Substitutions in a nanobody directed at a Caldisphaera GOLD domain

The target was a GOLD domain-containing protein from Caldisphaera sp., and the sequence used may represent one domain of it. The binder was a 121-residue nanobody (VHH), numbered sequentially along its chain rather than by an antibody scheme.

Target sequence: MGGIYYYFSNQFHKVTLFSSKVIVNWPLNYGDVLLINFTIPNSSKYAYVTGSYISSNNVICNILNQNQYELLIKNFTEFVKSKDYVWSSGNSKGFGLFVKLPPGKYYIIFYNNNTNTQDELSVLNDITLYYK

Starting nanobody: QVQLVESGGGLVQAGGSLRLSCAASGFTFSSNDFHWYRQAPGKEREWVAAITSRKGSTHYADSVKGRFTISRDNAKNTVYLQMNSLKPEDTAVYYCNVLIPGDSPDEGQYWGQGTQVTVSS

Backbone model:
Amino acid sequence: MGGIYYYFSNQFHKVTLFSSKVIVNWPLNYGDVLLINFTIPNSSKYAYVTGSYISSNNVICNILNQNQYELLIKNFTEFVKSKDYVWSSGNSKGFGLFVKLPPGKYYIIFYNNNTNTQDELSVLNDITLYYK
Amino acid sequence: QVQLVESGGGLVQAGGSLRLSCAASGFTFSSNDFHWYRQAPGKEREWVAAITSRKGSTHYADSVKGRFTISRDNAKNTVYLQMNSLKPEDTAVYYCNVLIPGDSPDEGQYWGQGTQVTVSS
């Protein structure tokens, strides 16, 4: 049995979460949220989310875990005041993200925290989960 | 090895202009979107501008729109940030950034060392 060499692909599993071909013309009123969810398997040794976007108006992008997401859906105003998130872009018209994450359930959200304005969100680089 | 090297920063009076350069190597330049960020002392890093690979479309933060222009030269593997009508609040270290998903744990996001811009009143 000795001497057989296995080639393990050291490739990440790749999951497109939000495609770069999508332009979302979204009137993000206070309380409205664009939401994408994903799960990183418990067997994963390494995982990250990467991608980039621009928006016609300032938006906030957050990554949330399950508990933080539960606060969001229970009380949006309290969620915003909490500043409780795994990651945040801050308030910006664009951002590139690269976020390492442990196994678990996560949510990527976009929202406008200022006024009821129409936003056009464009994904420049696919927002993508890589894990292995 | 991916490298981004910013240059062109310096001291300038308010109302003046500077052109920043970001020289890129170690990857296929023409296939990637580029971003400029800046970080002032005691503040979080702020997104400034982006330029796409395909159509070269450009995008800007409100604070710089109309004053800054991002451009790229695929033949020189260089991204530029032309900064006109500079204000003291533009004082920051400016960083070039690219996101390149890769097949190794250390790949994904690359920054230059930054170049200091100081605008005196």

The site lay mostly on strands of the target, including S52, I54, the G94 to F98 stretch and L124, with loop residues such as K93 alongside. In the starting model, nanobody framework residues Y37 and W47 rested against target F95, Y37 hydrogen-bonded to the backbone of target G96, and nanobody D62 formed a salt bridge with target K93. All structures and effects described here came from computational prediction, and none was measured. Each design made one substitution in the current lead, initially the starting nanobody, and was compared with that lead.

H35K, in CDR1, was predicted to be strongly unfavorable for binding. The histidine had only grazed target S52 and L124, yet with lysine the complex could no longer be modelled with confidence. A long, charged side chain may have been hard to accommodate beside these uncharged residues. The starting nanobody remained the current lead.

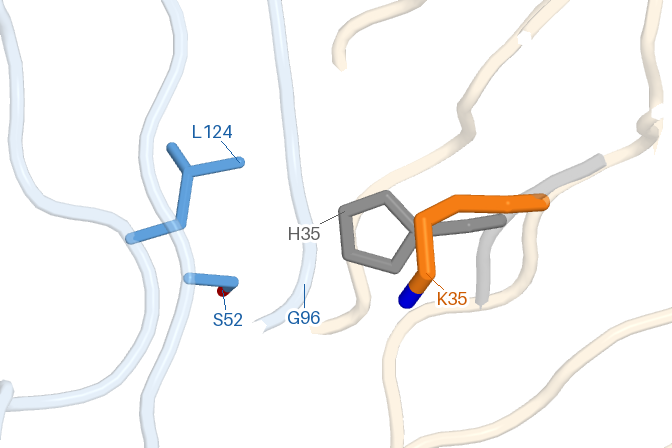
H35K is shown near target S52, G96 and L124, with the old side chain in gray, the new one in orange and target residues in blue. Throughout, dashed lines are the polar contacts of just the one model drawn; only those that persist from model to model count as bonds in the text.

H59E, in CDR2, greatly weakened predicted affinity. The histidine had packed against target I54, whereas the glutamate design gave no reliable binding arrangement. A carboxylate was probably a poor replacement for a ring lying against a hydrophobic side chain. The substitution was dropped.

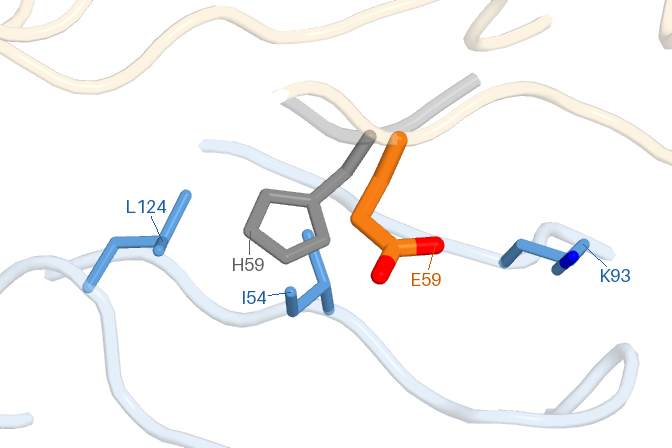
H59E is shown with target I54, K93 and L124.

With L99F installed in CDR3, the nanobody was expected to be a far inferior binder. The leucine had lain over target G51 and G96, and with phenylalanine the placement of the nanobody became uncertain. Glycines leave a strand's backbone exposed to close packing, and the larger, rigid ring may not have fitted so near it. The current lead was unchanged.

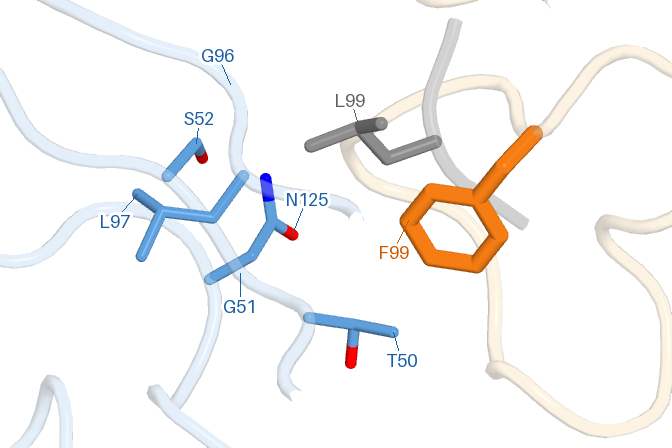
L99F is shown with target T50, G51, S52, G96, L97 and N125.

In the computational screen, G108P in CDR3 was predicted to weaken binding sharply. The glycine had made only marginal contact with target T50 and F98, but no dependable complex emerged with proline. Glycine permits backbone angles that proline cannot adopt, so the loop may have lost a shape it needed. G108 was retained.

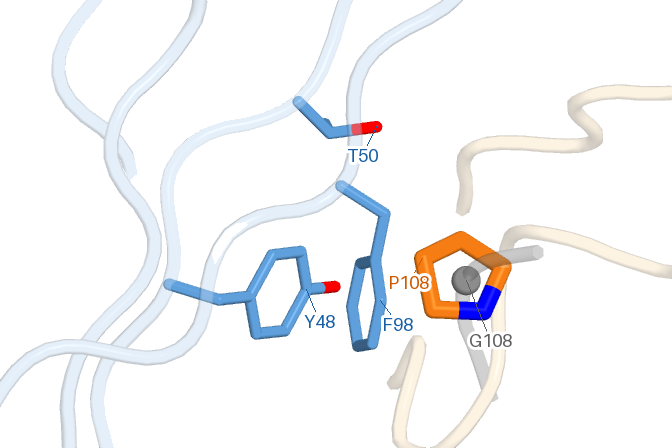
G108P is shown with target Y48, T50 and F98.

L99I, in CDR3, had a favorable effect on predicted binding. Where leucine had covered target G51 and G96, isoleucine packed along G96, L97 and F98. Elsewhere, nanobody D33 gained a hydrogen bond to target N125, and nanobody T52 and H59 came against target L124, while nanobody P105 stopped packing on target Y46. Since leucine and isoleucine are the same size and phenylalanine had fared badly, shape seemed to matter more than bulk, with earlier branching apparently suiting this strand. This design became the current lead.

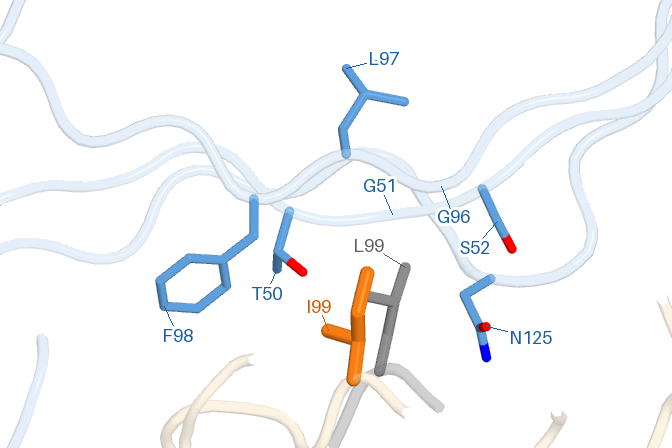
L99I is shown with target T50, G51, S52, G96, L97, F98 and N125.

D33G, in CDR1, lowered predicted affinity. The aspartate's hydrogen bond to target N125 disappeared, and glycine made no consistent contact in its place. In CDR3, P105 gained packing on target F12, but I99 lost target F98, and E107 lost both its packing on F12 and its hydrogen bond to target Y48. A polar side chain at position 33 may therefore have helped seat the wider interface. The substitution was not kept.

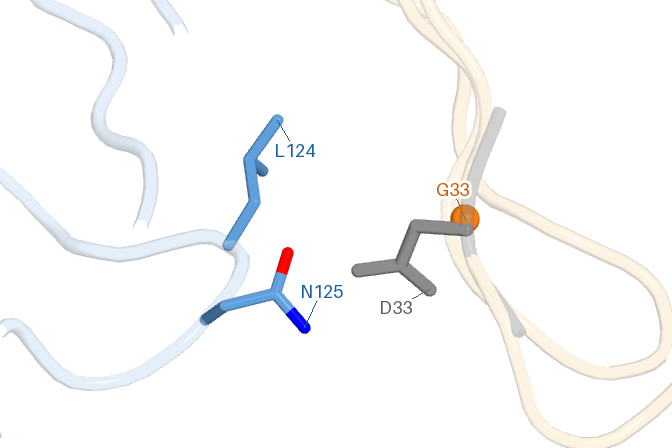
D33G is shown with target L124 and N125.

The design carrying G102A, in CDR3, was modelled as an inferior binder. Alanine preserved the glycine's backbone hydrogen bond to target Y48 and added packing on target F12, Y48 and Y130. However, nanobody E107 gave up its packing on F12 and its hydrogen bond to Y48, engaging target Y46 instead. The methyl group seemed to gain its contacts at the expense of the rest of the loop. The L99I design remained the current lead.

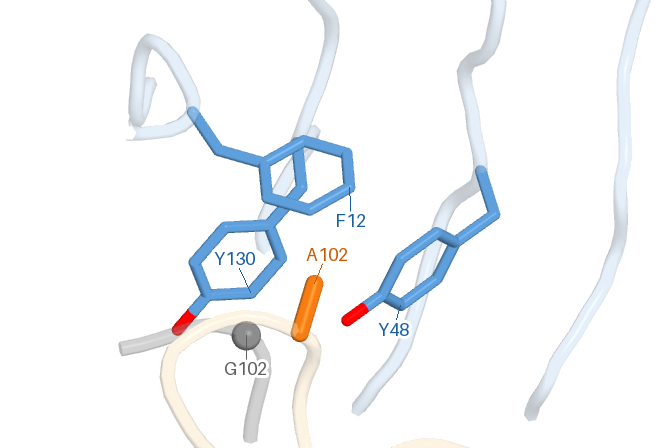
G102A is shown with target F12, Y48 and Y130.

A50Y, in CDR2, was predicted to weaken binding severely. The alanine had just brushed target L124, and the tyrosine design could not be placed on the target with any certainty. That light contact probably did not mean there was room for an aromatic ring. A50 was retained.

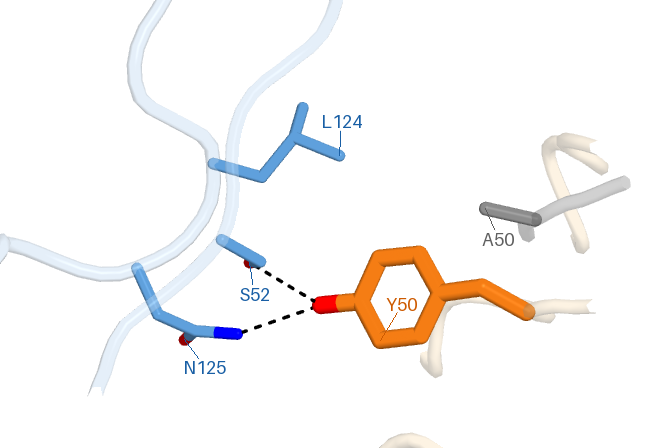
A50Y is shown with target S52, L124 and N125.

The computed effect of D33E, in CDR1, was favorable for binding. Aspartate had hydrogen-bonded to target N125, whereas glutamate bonded to target S52. The charge was the same, so the extra methylene probably let the carboxylate reach a better-placed partner. Together with the glycine result, this suggested that the position benefited from a hydrogen-bonding side chain of sufficient length. The design with L99I and D33E became the current lead.

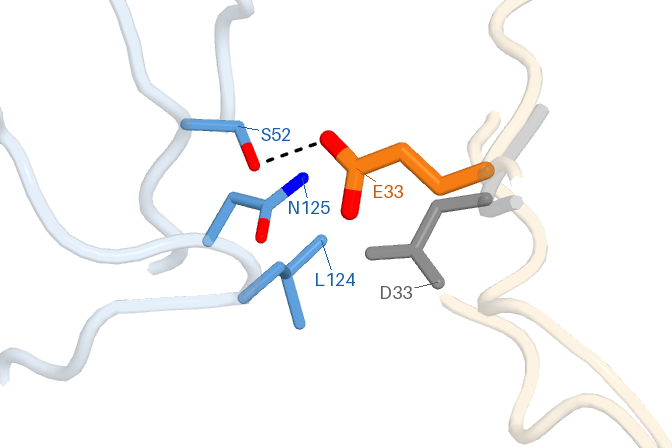
D33E is shown with target S52, L124 and N125.

H35N, in CDR1, cut predicted affinity drastically. In the current lead, the histidine sat at the edge of contact with target S52, F95 and G96, and with asparagine no trustworthy complex was obtained. Because this small, neutral residue fared as badly as lysine, charge or length alone could not account for both results. The ring may have filled the space or supported neighboring residues, though its sparse contacts did not establish this. H35 stayed.

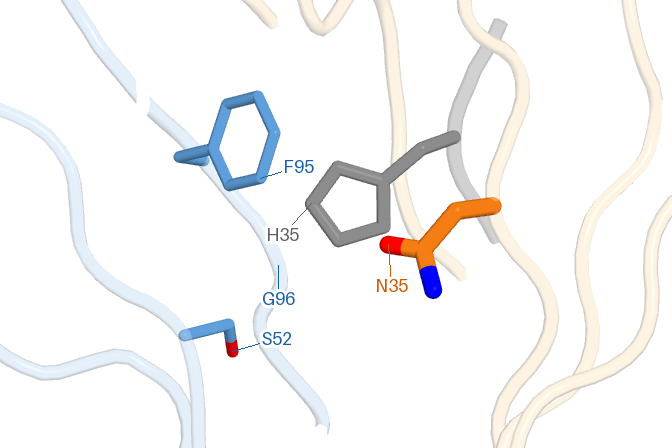
H35N is shown with target S52, F95 and G96.

With G102D in CDR3, the nanobody was expected to bind less well. The backbone hydrogen bond to target Y48 survived, but neighboring D103 lost its salt bridge with target K14, and E107 lost its packing on target F12 and Y48. New contacts from nanobody D103 to target F12 and from nanobody P105 to target Y46 apparently did not compensate. As with alanine, adding a side chain seemed to rearrange the loop, and the substitution was dropped.

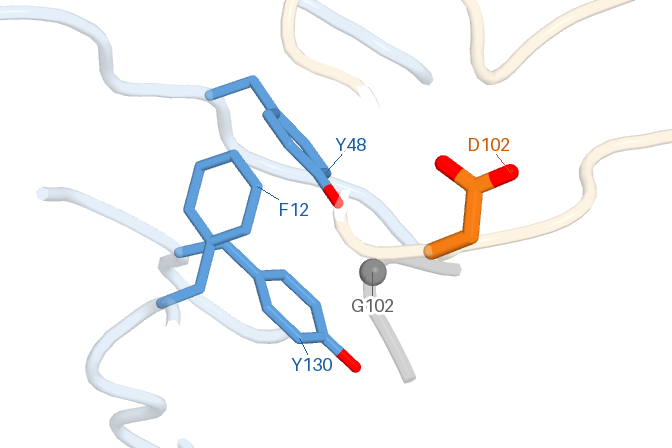
G102D is shown with target F12, Y48 and Y130.

The screen predicted much weaker binding for G108N, in CDR3. Glycine had scarcely reached target F98, while asparagine packed on target Y48 and F98 and hydrogen-bonded to Y48. Meanwhile, nanobody I99 lost F98, and nanobody E107 lost its packing on target F12 and Y48. Asparagine appeared to displace more useful contacts. Taken with the proline result, this suggested that the loop needed glycine's small size or backbone freedom here, and G108 stayed.

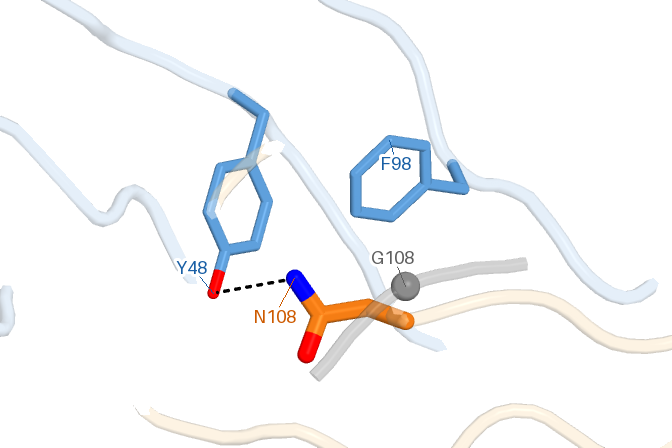
G108N is shown with target Y48 and F98.

G102S, in CDR3, was computed to be unfavorable for binding. Serine kept the backbone hydrogen bond to target Y48, but nanobody E107 no longer packed on target F12 or Y48. Alanine, aspartate and serine had each pulled E107 away from F12 despite their different chemistry, which pointed to a preference for no side chain at position 102. The current lead was unchanged.

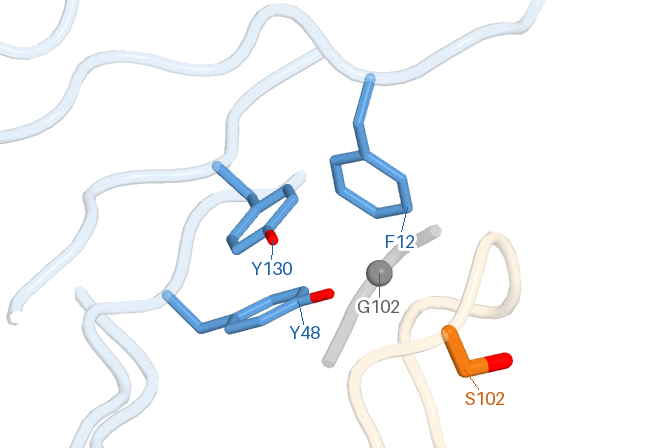
G102S is shown with target F12, Y48 and Y130.

D103Y, in CDR3, reduced predicted affinity by a wide margin. The aspartate had formed a salt bridge with target K14, whereas tyrosine only skimmed target Y5, F8 and F12. Nanobody I99 also lost its packing on target F98, as did nanobody E107 on target F12 and Y48. The charge pair may have anchored the loop in a way that loose aromatic contact could not. D103 was retained.

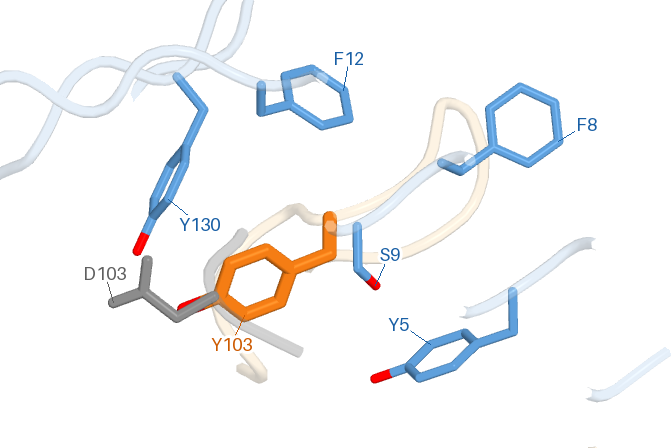
D103Y is shown with target Y5, F8, S9, F12 and Y130, with the old binder superimposed on the new pose.

With E107F installed in CDR3, the nanobody was predicted to be a superior binder. Glutamate had packed on target F12 and Y48 and hydrogen-bonded to Y48. Phenylalanine gave up that bond but extended the packing to target T50, F98 and Y130, while the backbone hydrogen bond from nanobody G102 moved from Y48 to Y130. This largely aromatic patch probably suited a nonpolar ring better than a carboxylate, which is costly to remove from water. This design became the current lead.

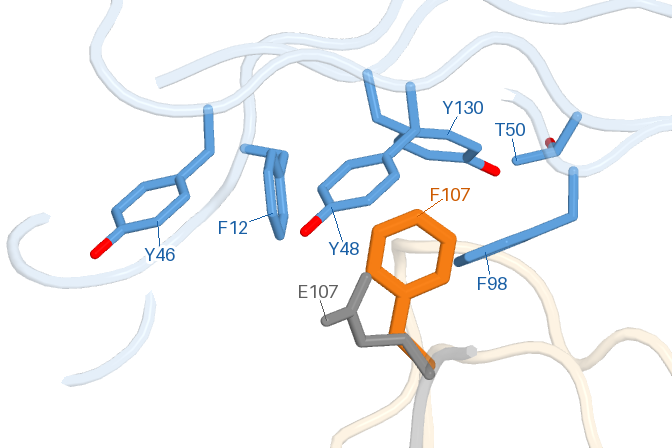
E107F is shown with target F12, Y46, Y48, T50, F98 and Y130.

The best design overall combined D33E, L99I and E107F. It was predicted to bind far better than the starting nanobody, and its interface was modelled with confidence.

Final nanobody: QVQLVESGGGLVQAGGSLRLSCAASGFTFSSNEFHWYRQAPGKEREWVAAITSRKGSTHYADSVKGRFTISRDNAKNTVYLQMNSLKPEDTAVYYCNVIIPGDSPDFGQYWGQGTQVTVSS

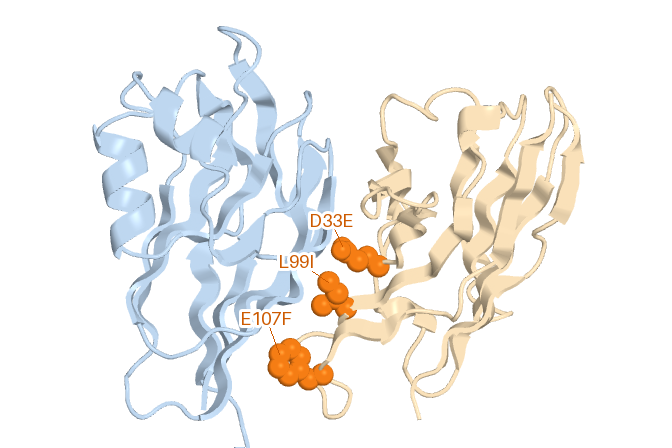
The whole final complex is shown with the target in pale blue, the binder in pale orange and the side chains that differ from the start as orange spheres.

Against this target, the predictions favored an aromatic ring at nanobody position 107 for the patch of target F12, Y48, T50, F98 and Y130, and isoleucine at position 99 along target G96 to F98. They favored glutamate at position 33 to reach target S52, aspartate at 103 to pair with target K14, and histidine at 59 against target I54 and L124. Nanobody Y37, W47 and D62 engaged the target's K93 to G96 stretch, and nanobody Q109 packed on target F98, in both the starting and final models, though none was varied.

The predictions argued against enlarging nanobody positions 50 and 99 to aromatic residues, placing a carboxylate at 59, or removing the polar contacts at 33 and 103. They also favored leaving nanobody H35, G102 and G108 alone. These residues made little or no side-chain contact, yet every replacement tried lowered predicted binding, even those that added contacts of their own.